Editing a minibinder against Hymenobacter arsenate reductase

The target is arsenate reductase from Hymenobacter, possibly a single domain of it: MKAEMKILVLCTGNSCRSQMLHGYLQQLIPAAQVYSAGVETHGLNPRAVQVMAEDGVDISRHTSNLATEYAAVPFDYVLTVCDHARETCPVLPGAATARRLHHSFPDPAQATGSEADILEAFRATRNQIRAYATDFSRTYRPQPGHTAA

The starting binder is: QEFSEKELERIMIGIAAYLPLSPEQFEEFKRQAEEQLERLRRRGYYDIAEKLEKFYELTEKEYEKKLSQ

In silico complex, binder last:
């Protein structure tokens, strides 16, 4: 008789940061339904797939989706991961009462240099996202006996 | 900016499956949407505001349609 916690993770293009956070949250809170989306769709970034796989999280089958596709989902949490998404994400009717949280992560897609330099930027952002997801899961994860309502 | 044909199809599928909102939840949604549009226009994000306004209009139409059924 547990209501499943529904979490929406938003960034601009749904390609890197929101995908990484989506992957960690779904792993850390298996009972939750985690979604990710963007204001635009930029496709799943293969470097994001690579660095997540290095940490044992398979996001290779994720898709890049518009937030408006989830208009009626009754989200409990909406997490924005960049300032642009915070400002421009659509208000969703199903999320009218959702708790909204914001944490801006560095955009690894802007990294320059060798391929090794770029992958290190992706790993650095991934590590920050993993730490945030871990903290979120300990703070907001539904506990036994708290889902009756 | 305008929604692509594919984006509109996805949006309409989402809206059509939808809207179990109480009237109170729907009014809160509308209030939040109007506040956002005002903020976006004040900040000069006109293309984004126009696109979102169309989404909000479609959502309101679908909700009202369901109320009349």
């Amino acid at each position: 008789m547990k209501a499943e916690m529904k979490i929406l993770v938003l960034c601009t293009g749904n390609s890197c940061r929101s995908q990484m956070l989506h992957g960690y949250l779904q792993q850390l809170i298996p009972a939750a339904q985690v979604y990710s989306a963007g204001v635009e769709t930029h496709g799943l970034n293969p470097r994001a797939v690579q660095v997540m796989a290095e940490d044992g999280v398979d996001i290779s089958r994720h898709t890049s989706n518009l937030a408006t596709e989830y208009a009626a989902v009754p989200f409990d949490y909406v997490l924005t991961v960049c300032d642009h998404a915070r400002e421009t994400c659509p208000v969703l009717p199903g999320a009218a009462t959702a708790r909204r949280l914001h944490h801006s992560f560095p955009d690894p897609a802007q990294a320059t240099g060798s391929e090794a330099d770029i992958l290190e930027a992706f790993r650095a952002t991934r590590n920050q996202i993993r730490a945030y997801a871990t903290d979120f899961s300990r703070t907001y994860r539904p506990q036994p006996g708290h889902t009756a309502a | 900016q305008e929604f692509s044909e594919k984006e509109l199809e996805r949006i309409m599928i989402g809206i059509a499956a939808y809207l179990p909102l109480s009237p109170e939840q729907f009014e809160e949604f509308k209030r939040q949407a109007e506040e956002q549009l005002e903020r976006l226009r004040r900040r000069g994000y006109y293309d984004i505001a126009e696109k979102l306004e169309k989404f909000y209009e479609l959502t309101e139409k679908e909700y009202e349609k369901k109320l009349s059924q």

All structures here are computer models, and every binding outcome is predicted from them rather than measured.

What does I11Y+L40Y do to the starting binder? Ile11, in its first helix, rests against target Thr68, while Leu40, in its second, grazes target Glu87 and Thr88. The step is predicted to be strongly deleterious, so the starting design remains the baseline. The binder can no longer be placed reliably, perhaps because a bulky ring does not fit at one or both sites.

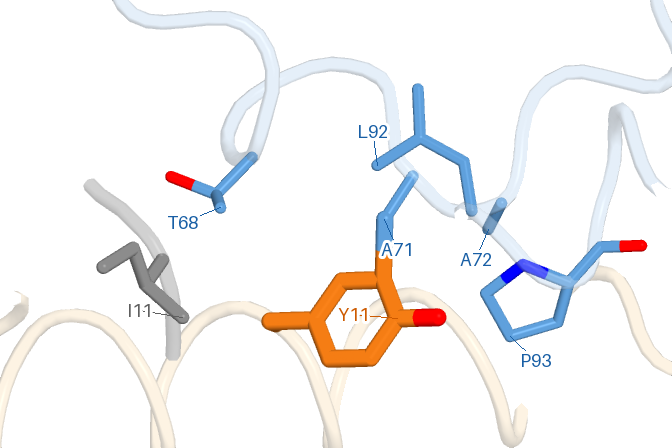
I11Y near target Thr68, Ala71 and Leu92, with the old side chain gray, the new one orange and target residues blue. Here and below, any dashes link polar atoms that lie close in one sampled model; the description keeps to bonds found in a majority of the models.

How does E7P+Y18F+Y56F fare? In the binder, first-helix Glu7 touches target Leu66, loop residue Tyr18 touches target Ala72, and third-helix Tyr56 lies against target Val91 and hydrogen-bonds to its backbone. Predicted binding is much weaker. Pro7 loses its contact, Phe18 only brushes Ala72, and Phe56 keeps its packing without the hydrogen bond. A proline disturbing the helix or the missing hydroxyl could each be responsible.

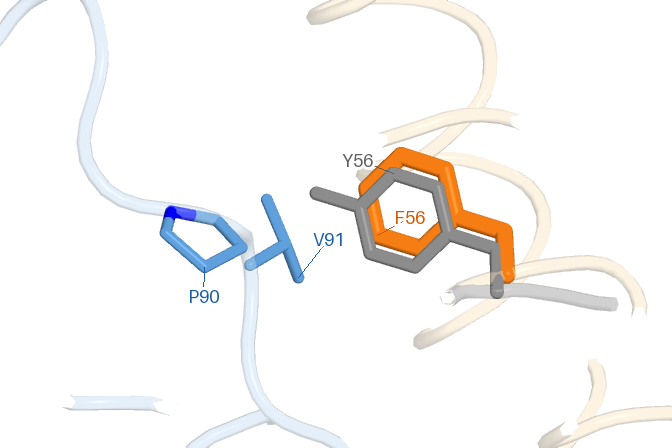
Y56F beside target Pro90 and Val91.

What follows from M12K+F55Y+T59A? Binder Met12 has no lasting contact. In the third helix, Phe55 nestles among target Thr68, Ala71, Pro90 and Leu92, and Thr59 meets target Pro93. The calculation disfavors the step. Tyr55 retains only Thr68, and neither Lys12 nor Ala59 engages the target. A hydroxyl may suit this largely nonpolar patch poorly, and alanine is probably too short to reach the proline.

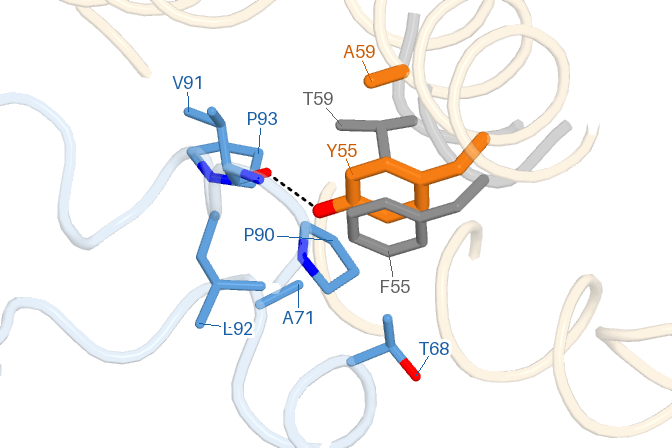
F55Y and T59A with target Thr68, Ala71, Pro90, Leu92 and Pro93.

Where does E2R+F3Y+L21Y lead? All are in binder loops: Glu2 and Phe3 make no regular contact, and Leu21 leans on target Pro93. Predicted affinity increases, and this variant becomes the baseline. Tyr3 now reaches target Leu66, Arg2 stays free, and Tyr21 only skims target Pro74. The added packing at Leu66 may explain the gain, which comes despite binder Gln32 losing a hydrogen bond to the backbone of target Ala96.

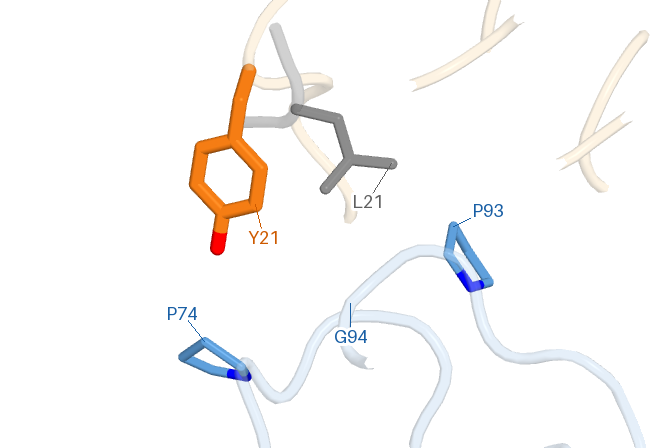
L21Y near target Pro74, Pro93 and Gly94.

What is the effect of Q1N+F29Y+L40Y? Binder Gln1 brushes target Glu40. In the second helix, Phe29 covers target Val91, Leu92 and Pro93, and Leu40 now sits against target Thr88. The edits are heavily disfavored by the calculation, and no dependable complex emerges. L40Y is again a suspect, though burying a hydroxyl at position 29 could also be costly.

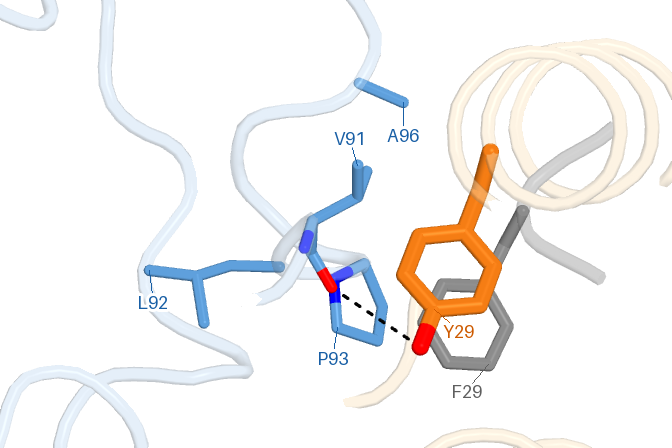
F29Y beside target Val91, Leu92, Pro93 and Ala96.

How does the baseline respond to R2K+Y3F+Y21L? Its Arg2 is free, Tyr3 touches target Leu66, and Tyr21 skims target Pro74. Predicted binding is weaker. Leu21 regains target Pro93 and binder Gln32 recovers its hydrogen bond, but Phe3 lets go of Leu66. This supports, without isolating it, a useful role for tyrosine at position 3.

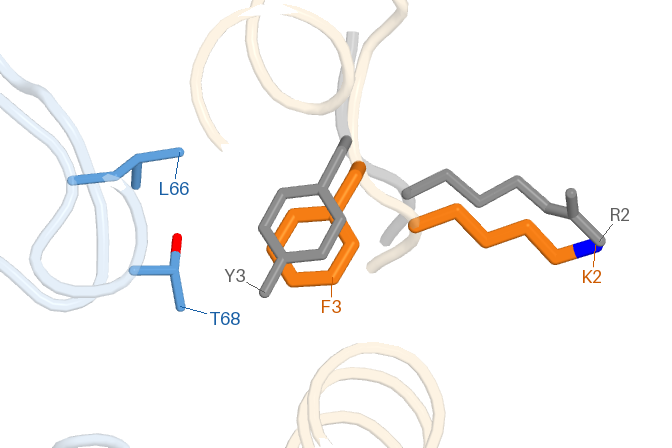
Y3F and R2K with target Leu66 and Thr68.

And what of Q1N+M12K+Y21L? Binder Gln1 and Tyr21 lightly touch target Glu40 and Pro74, respectively, while first-helix Met12 has no partner. Predicted affinity decreases. Leu21 returns to target Pro93 and the hydrogen bond from binder Gln32 reappears, while Asn1 and Lys12 stay unengaged. The contacts do not readily explain the loss.

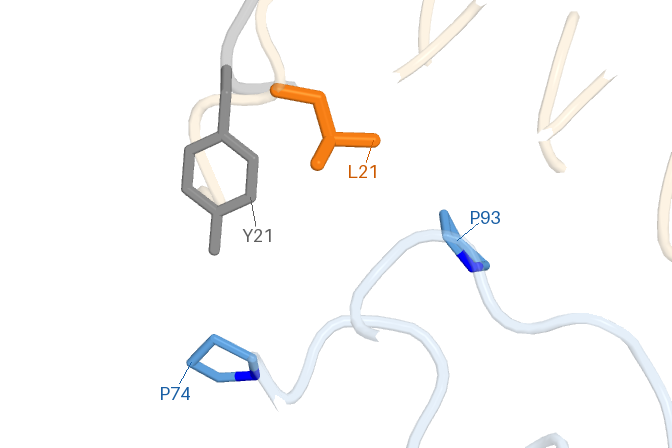
Y21L near target Pro74 and Pro93.

What happens with R10D+Y21F+L40Y? Arg10, in the binder's first helix, forms a salt bridge with target Glu69, Tyr21 skims target Pro74, and Leu40 meets target Thr88. The calculation strongly disfavors this step and finds no trustworthy placement. Aspartate would likely repel Glu69, but L40Y has accompanied every such collapse so far, so the blame cannot be divided.

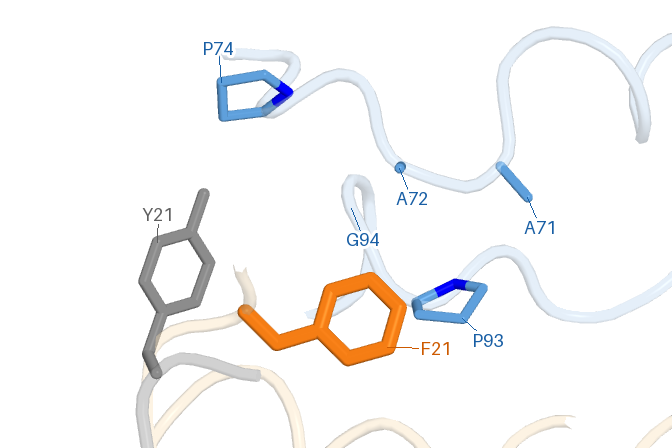
Y21F with target Ala72, Pro74 and Pro93.

What does L8R+I11L+P23L bring? Binder Leu8 and Pro23, in the first and second helices, have no stable partners, while Ile11 rests on target Thr68. The combination is predicted to be deleterious. None of the new side chains holds the target, and binder Tyr3 loses target Leu66, although binder Gln32 gains hydrogen bonds. Isoleucine's branching close to the backbone may fit Thr68 better than leucine's shape does.

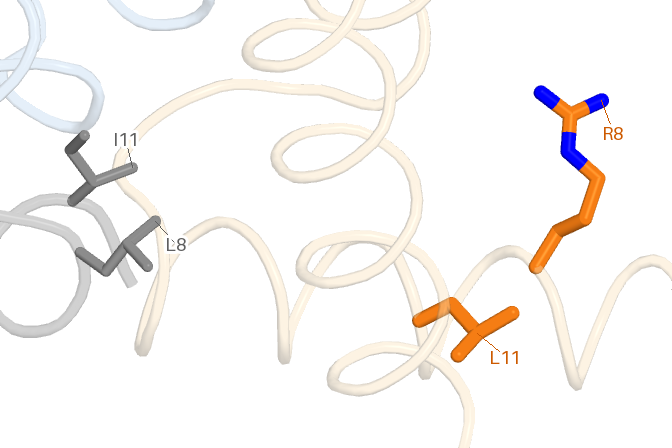
I11L and L8R, with the old binder laid onto the new pose and no target residue near enough to draw.

How does Q36E+R43N+L52T compare? In the binder's second helix, Gln36 touches target Val91 and hydrogen-bonds to the backbone of target Cys89, and Arg43 pairs with target Glu87. Third-helix Leu52 lies on target Pro90. Predicted binding weakens. Glu36 and Thr52 keep their packing, but the hydrogen bond and salt bridge vanish. Glutamate cannot donate to a backbone carbonyl, and asparagine is short and uncharged, so both are plausible causes.

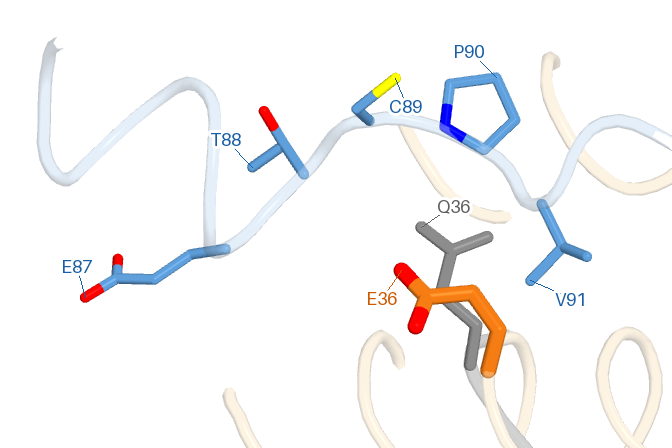
Q36E among target Glu87, Cys89, Pro90 and Val91.

What comes of Y21L+Q25E+T59V? Binder Tyr21 skims target Pro74, second-helix Gln25 is free, and Thr59 now just grazes target Pro93. The step is predicted to be beneficial and becomes the baseline. Leu21 and Val59 each touch Pro93 lightly, and Glu25 has no partner. Nonpolar valine may suit a proline ring better than threonine does, but the contacts change too little to explain the gain.

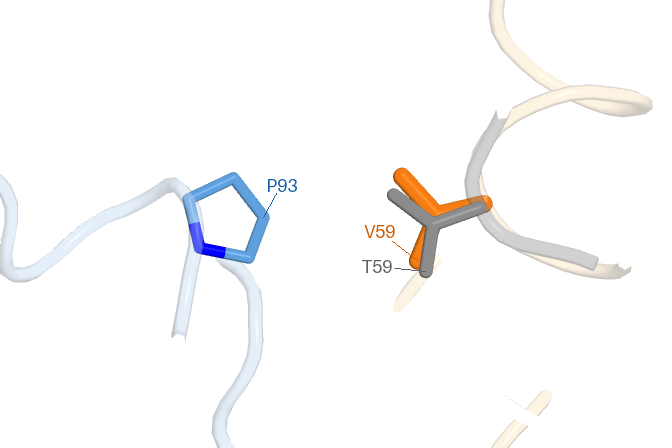
T59V beside target Pro93.

What does the calculation make of I11V+A33L+L52Q? Binder Ile11 meets target Thr68, second-helix Ala33 brushes target Val91, and Leu52 lies on target Pro90. Predicted affinity decreases sharply. Those contacts persist, and Gln52 even adds a hydrogen bond to the backbone of target Thr88, but binder Arg43 loses its salt bridge to target Glu87. Crowding at position 33 or a buried amide at 52 might unsettle the helices.

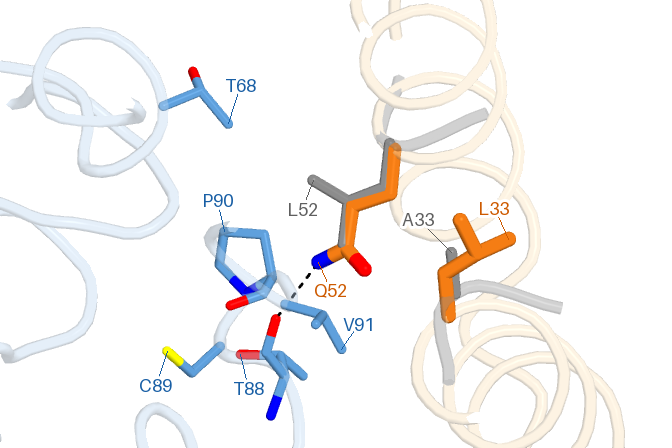
L52Q and A33L with target Thr88, Pro90 and Val91.

How does L21A+F29K+Q32F turn out? Binder Leu21 grazes target Pro93, Phe29 covers target Val91 and Pro93, and second-helix Gln32 also touches Val91. Predicted binding is far weaker, and the model cannot settle on a complex. Trading an aromatic ring for a charge against this nonpolar loop is a likely cause, though the other edits may contribute.

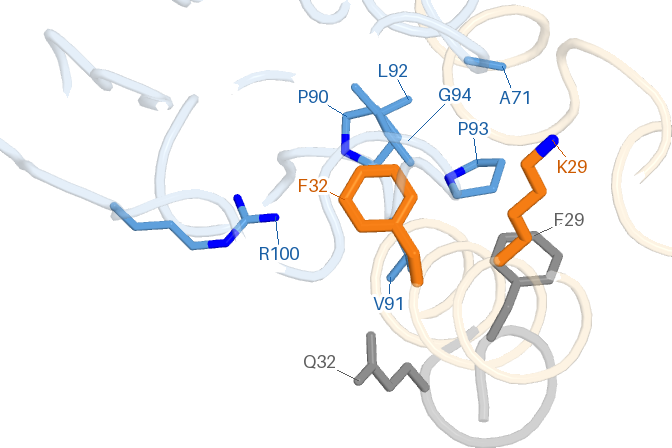
F29K and Q32F, laid onto the earlier design's pose, near target Val91, Leu92 and Pro93.

What changes with Y18F+K54Q? Binder Tyr18 now only brushes target Ala72, and third-helix Lys54 has no regular partner. The calculation favors the pair, which is carried into the baseline. Phe18 settles against target Pro93, while Gln54 stays free. Aromatic rings pack well with proline, which probably helps here. Y18F also appeared in the second step, so that loss may have come from its companions.

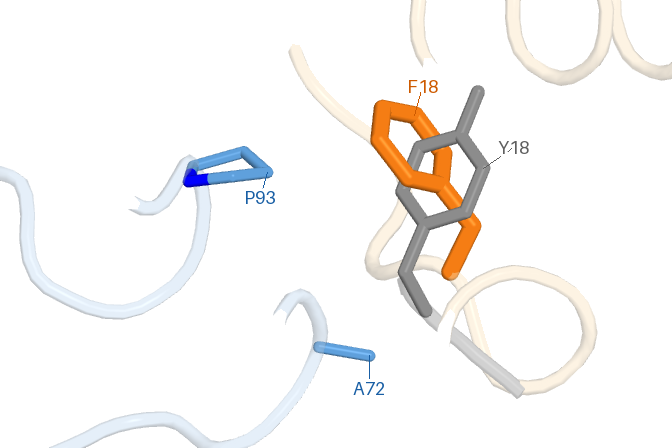
Y18F with target Ala72 and Pro93.

What results from R10K+Q36M+Y56M? Binder Arg10 pairs with target Glu69, while Gln36 and Tyr56 hydrogen-bond to the backbone of target Cys89 and Val91, respectively. The step is predicted to be highly deleterious. The binder adopts a different pose, with Lys10 at target Thr63 and Asn65, Met36 at target Gln50 and Glu54, and Met56 unengaged. Methionine cannot replace those hydrogen bonds, which may help fix the binder's position.

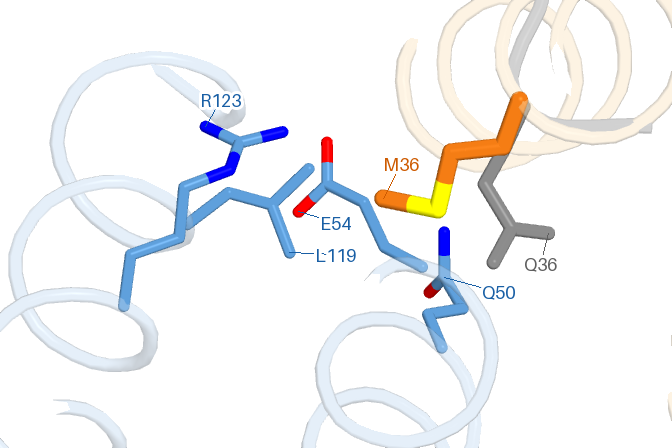
Q36M, with the old binder laid onto the new pose, near target Gln50, Glu54, Leu119 and Arg123.

How does I11R+G14I play out? In the binder's first helix, Ile11 rests on target Thr68, and Gly14 lies just within reach of target Glu69 and Ala72. Predicted affinity drops steeply. Neither new residue holds the target, binder Glu7 loses target Leu66, and the salt bridge from binder Arg10 breaks. The larger side chains probably push this helix away.

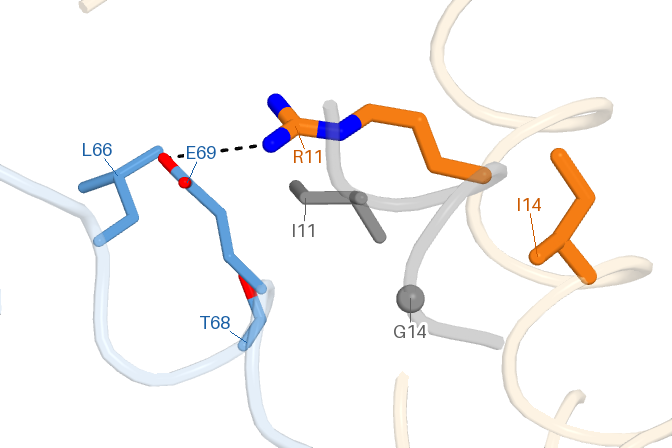
I11R and G14I with target Leu66, Thr68 and Glu69.

What about F18L+I48K? Binder Phe18 lies against target Pro93, and third-helix Ile48 touches target Val39 and Thr88. The step is predicted to be neutral, and the baseline stays. Leu18 contacts target Ala72 and Pro93. Lys48 gives up Val39 but keeps Thr88, reaches target His84 and forms a salt bridge with target Glu40, while binder Tyr45 loses Thr88. Gains and losses may simply cancel.

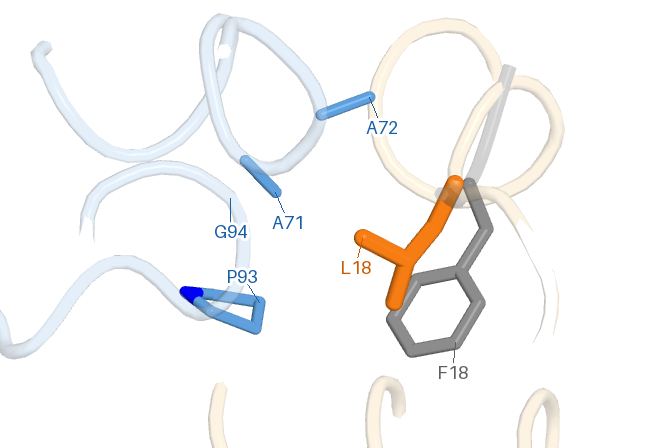
F18L with target Ala71, Ala72, Pro93 and Gly94.

Where does R10H+Q32L+F55Y leave the design? Binder Arg10 pairs with target Glu69, Gln32 touches target Val91, and Phe55 sits among target Thr68, Ala71 and Leu92. Predicted binding is considerably weaker. His10 forms no salt bridge, Leu32 keeps Val91 and adds target Ala96, and Tyr55 again loses Ala71 and Leu92. The lost charge pair and the added hydroxyl are both reasonable explanations.

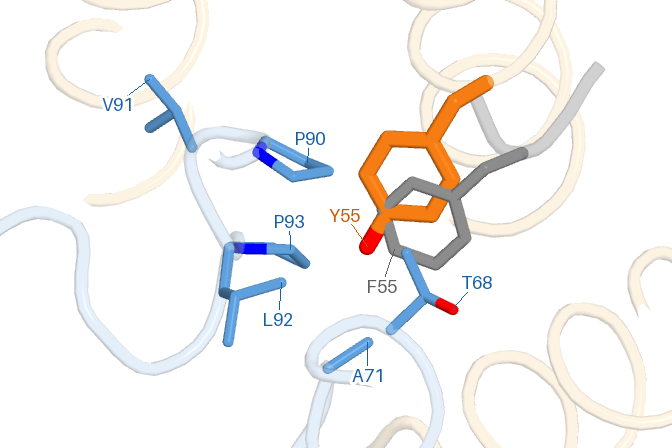
F55Y with target Thr68, Ala71, Pro90 and Leu92.

What does G14A+F18Y+P20L do? Binder Gly14 skims target Glu69 and Ala72, Phe18 meets target Pro93, and loop residue Pro20 is free. The edits are strongly disfavored by the calculation. The pose shifts: Ala14 meets target Thr68 and Tyr18 hydrogen-bonds to the backbone of target Val91, but binder Tyr3, Glu7 and Ile11 all lose their contacts. Even a methyl group at position 14 may displace the helix, though losing the proline could also reshape the loop.

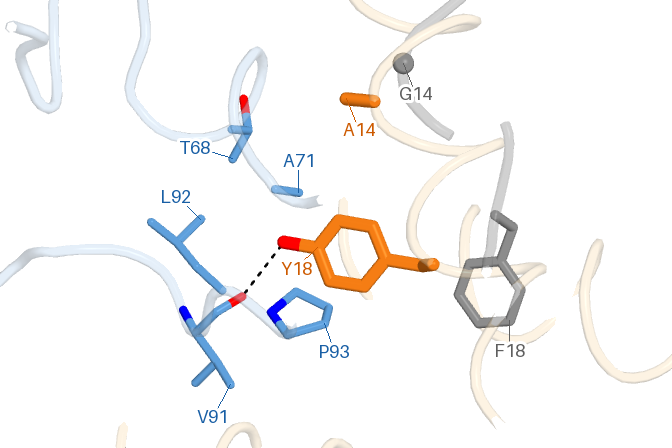
F18Y and G14A, with the old binder laid onto the new pose, near target Thr68, Ala71, Val91 and Pro93.

The best design overall carries E2R+F3Y+Y18F+Q25E+K54Q+T59V. It has a confidently modeled interface and much stronger predicted binding than the start. Its sequence is: QRYSEKELERIMIGIAAFLPLSPEEFEEFKRQAEEQLERLRRRGYYDIAEKLEQFYELVEKEYEKKLSQ

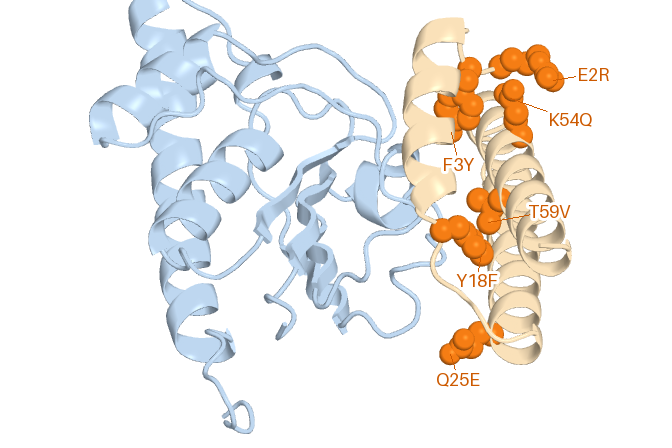
The whole final complex, with the target pale blue, the binder pale orange and side chains that differ from the start as orange spheres.

Since no edit was tested alone, this target's preferences are inferred. The predictions favor nonpolar cover for the target loop from Pro90 to Pro93, supplied by binder Phe18, Phe29, Leu52 and Phe55, with leucine apparently tolerated at 18. They also favor hydrogen-bond donors for that stretch of backbone, binder Gln36 to target Cys89 and binder Tyr56 to target Val91. On either side, binder Arg10 and Arg43 pair with target Glu69 and Glu87. Binder Tyr3 and Glu7 pack against target Leu66, binder Ile11 against target Thr68, and binder Leu40, Tyr45 and Ile48 around target Thr88.

The predictions argue against enlarging binder Gly14 or Leu40, replacing Ile11, putting proline at position 7, adding polar groups at 29, 52 or 55, and giving up either salt bridge or the backbone hydrogen bonds from Gln36 and Tyr56.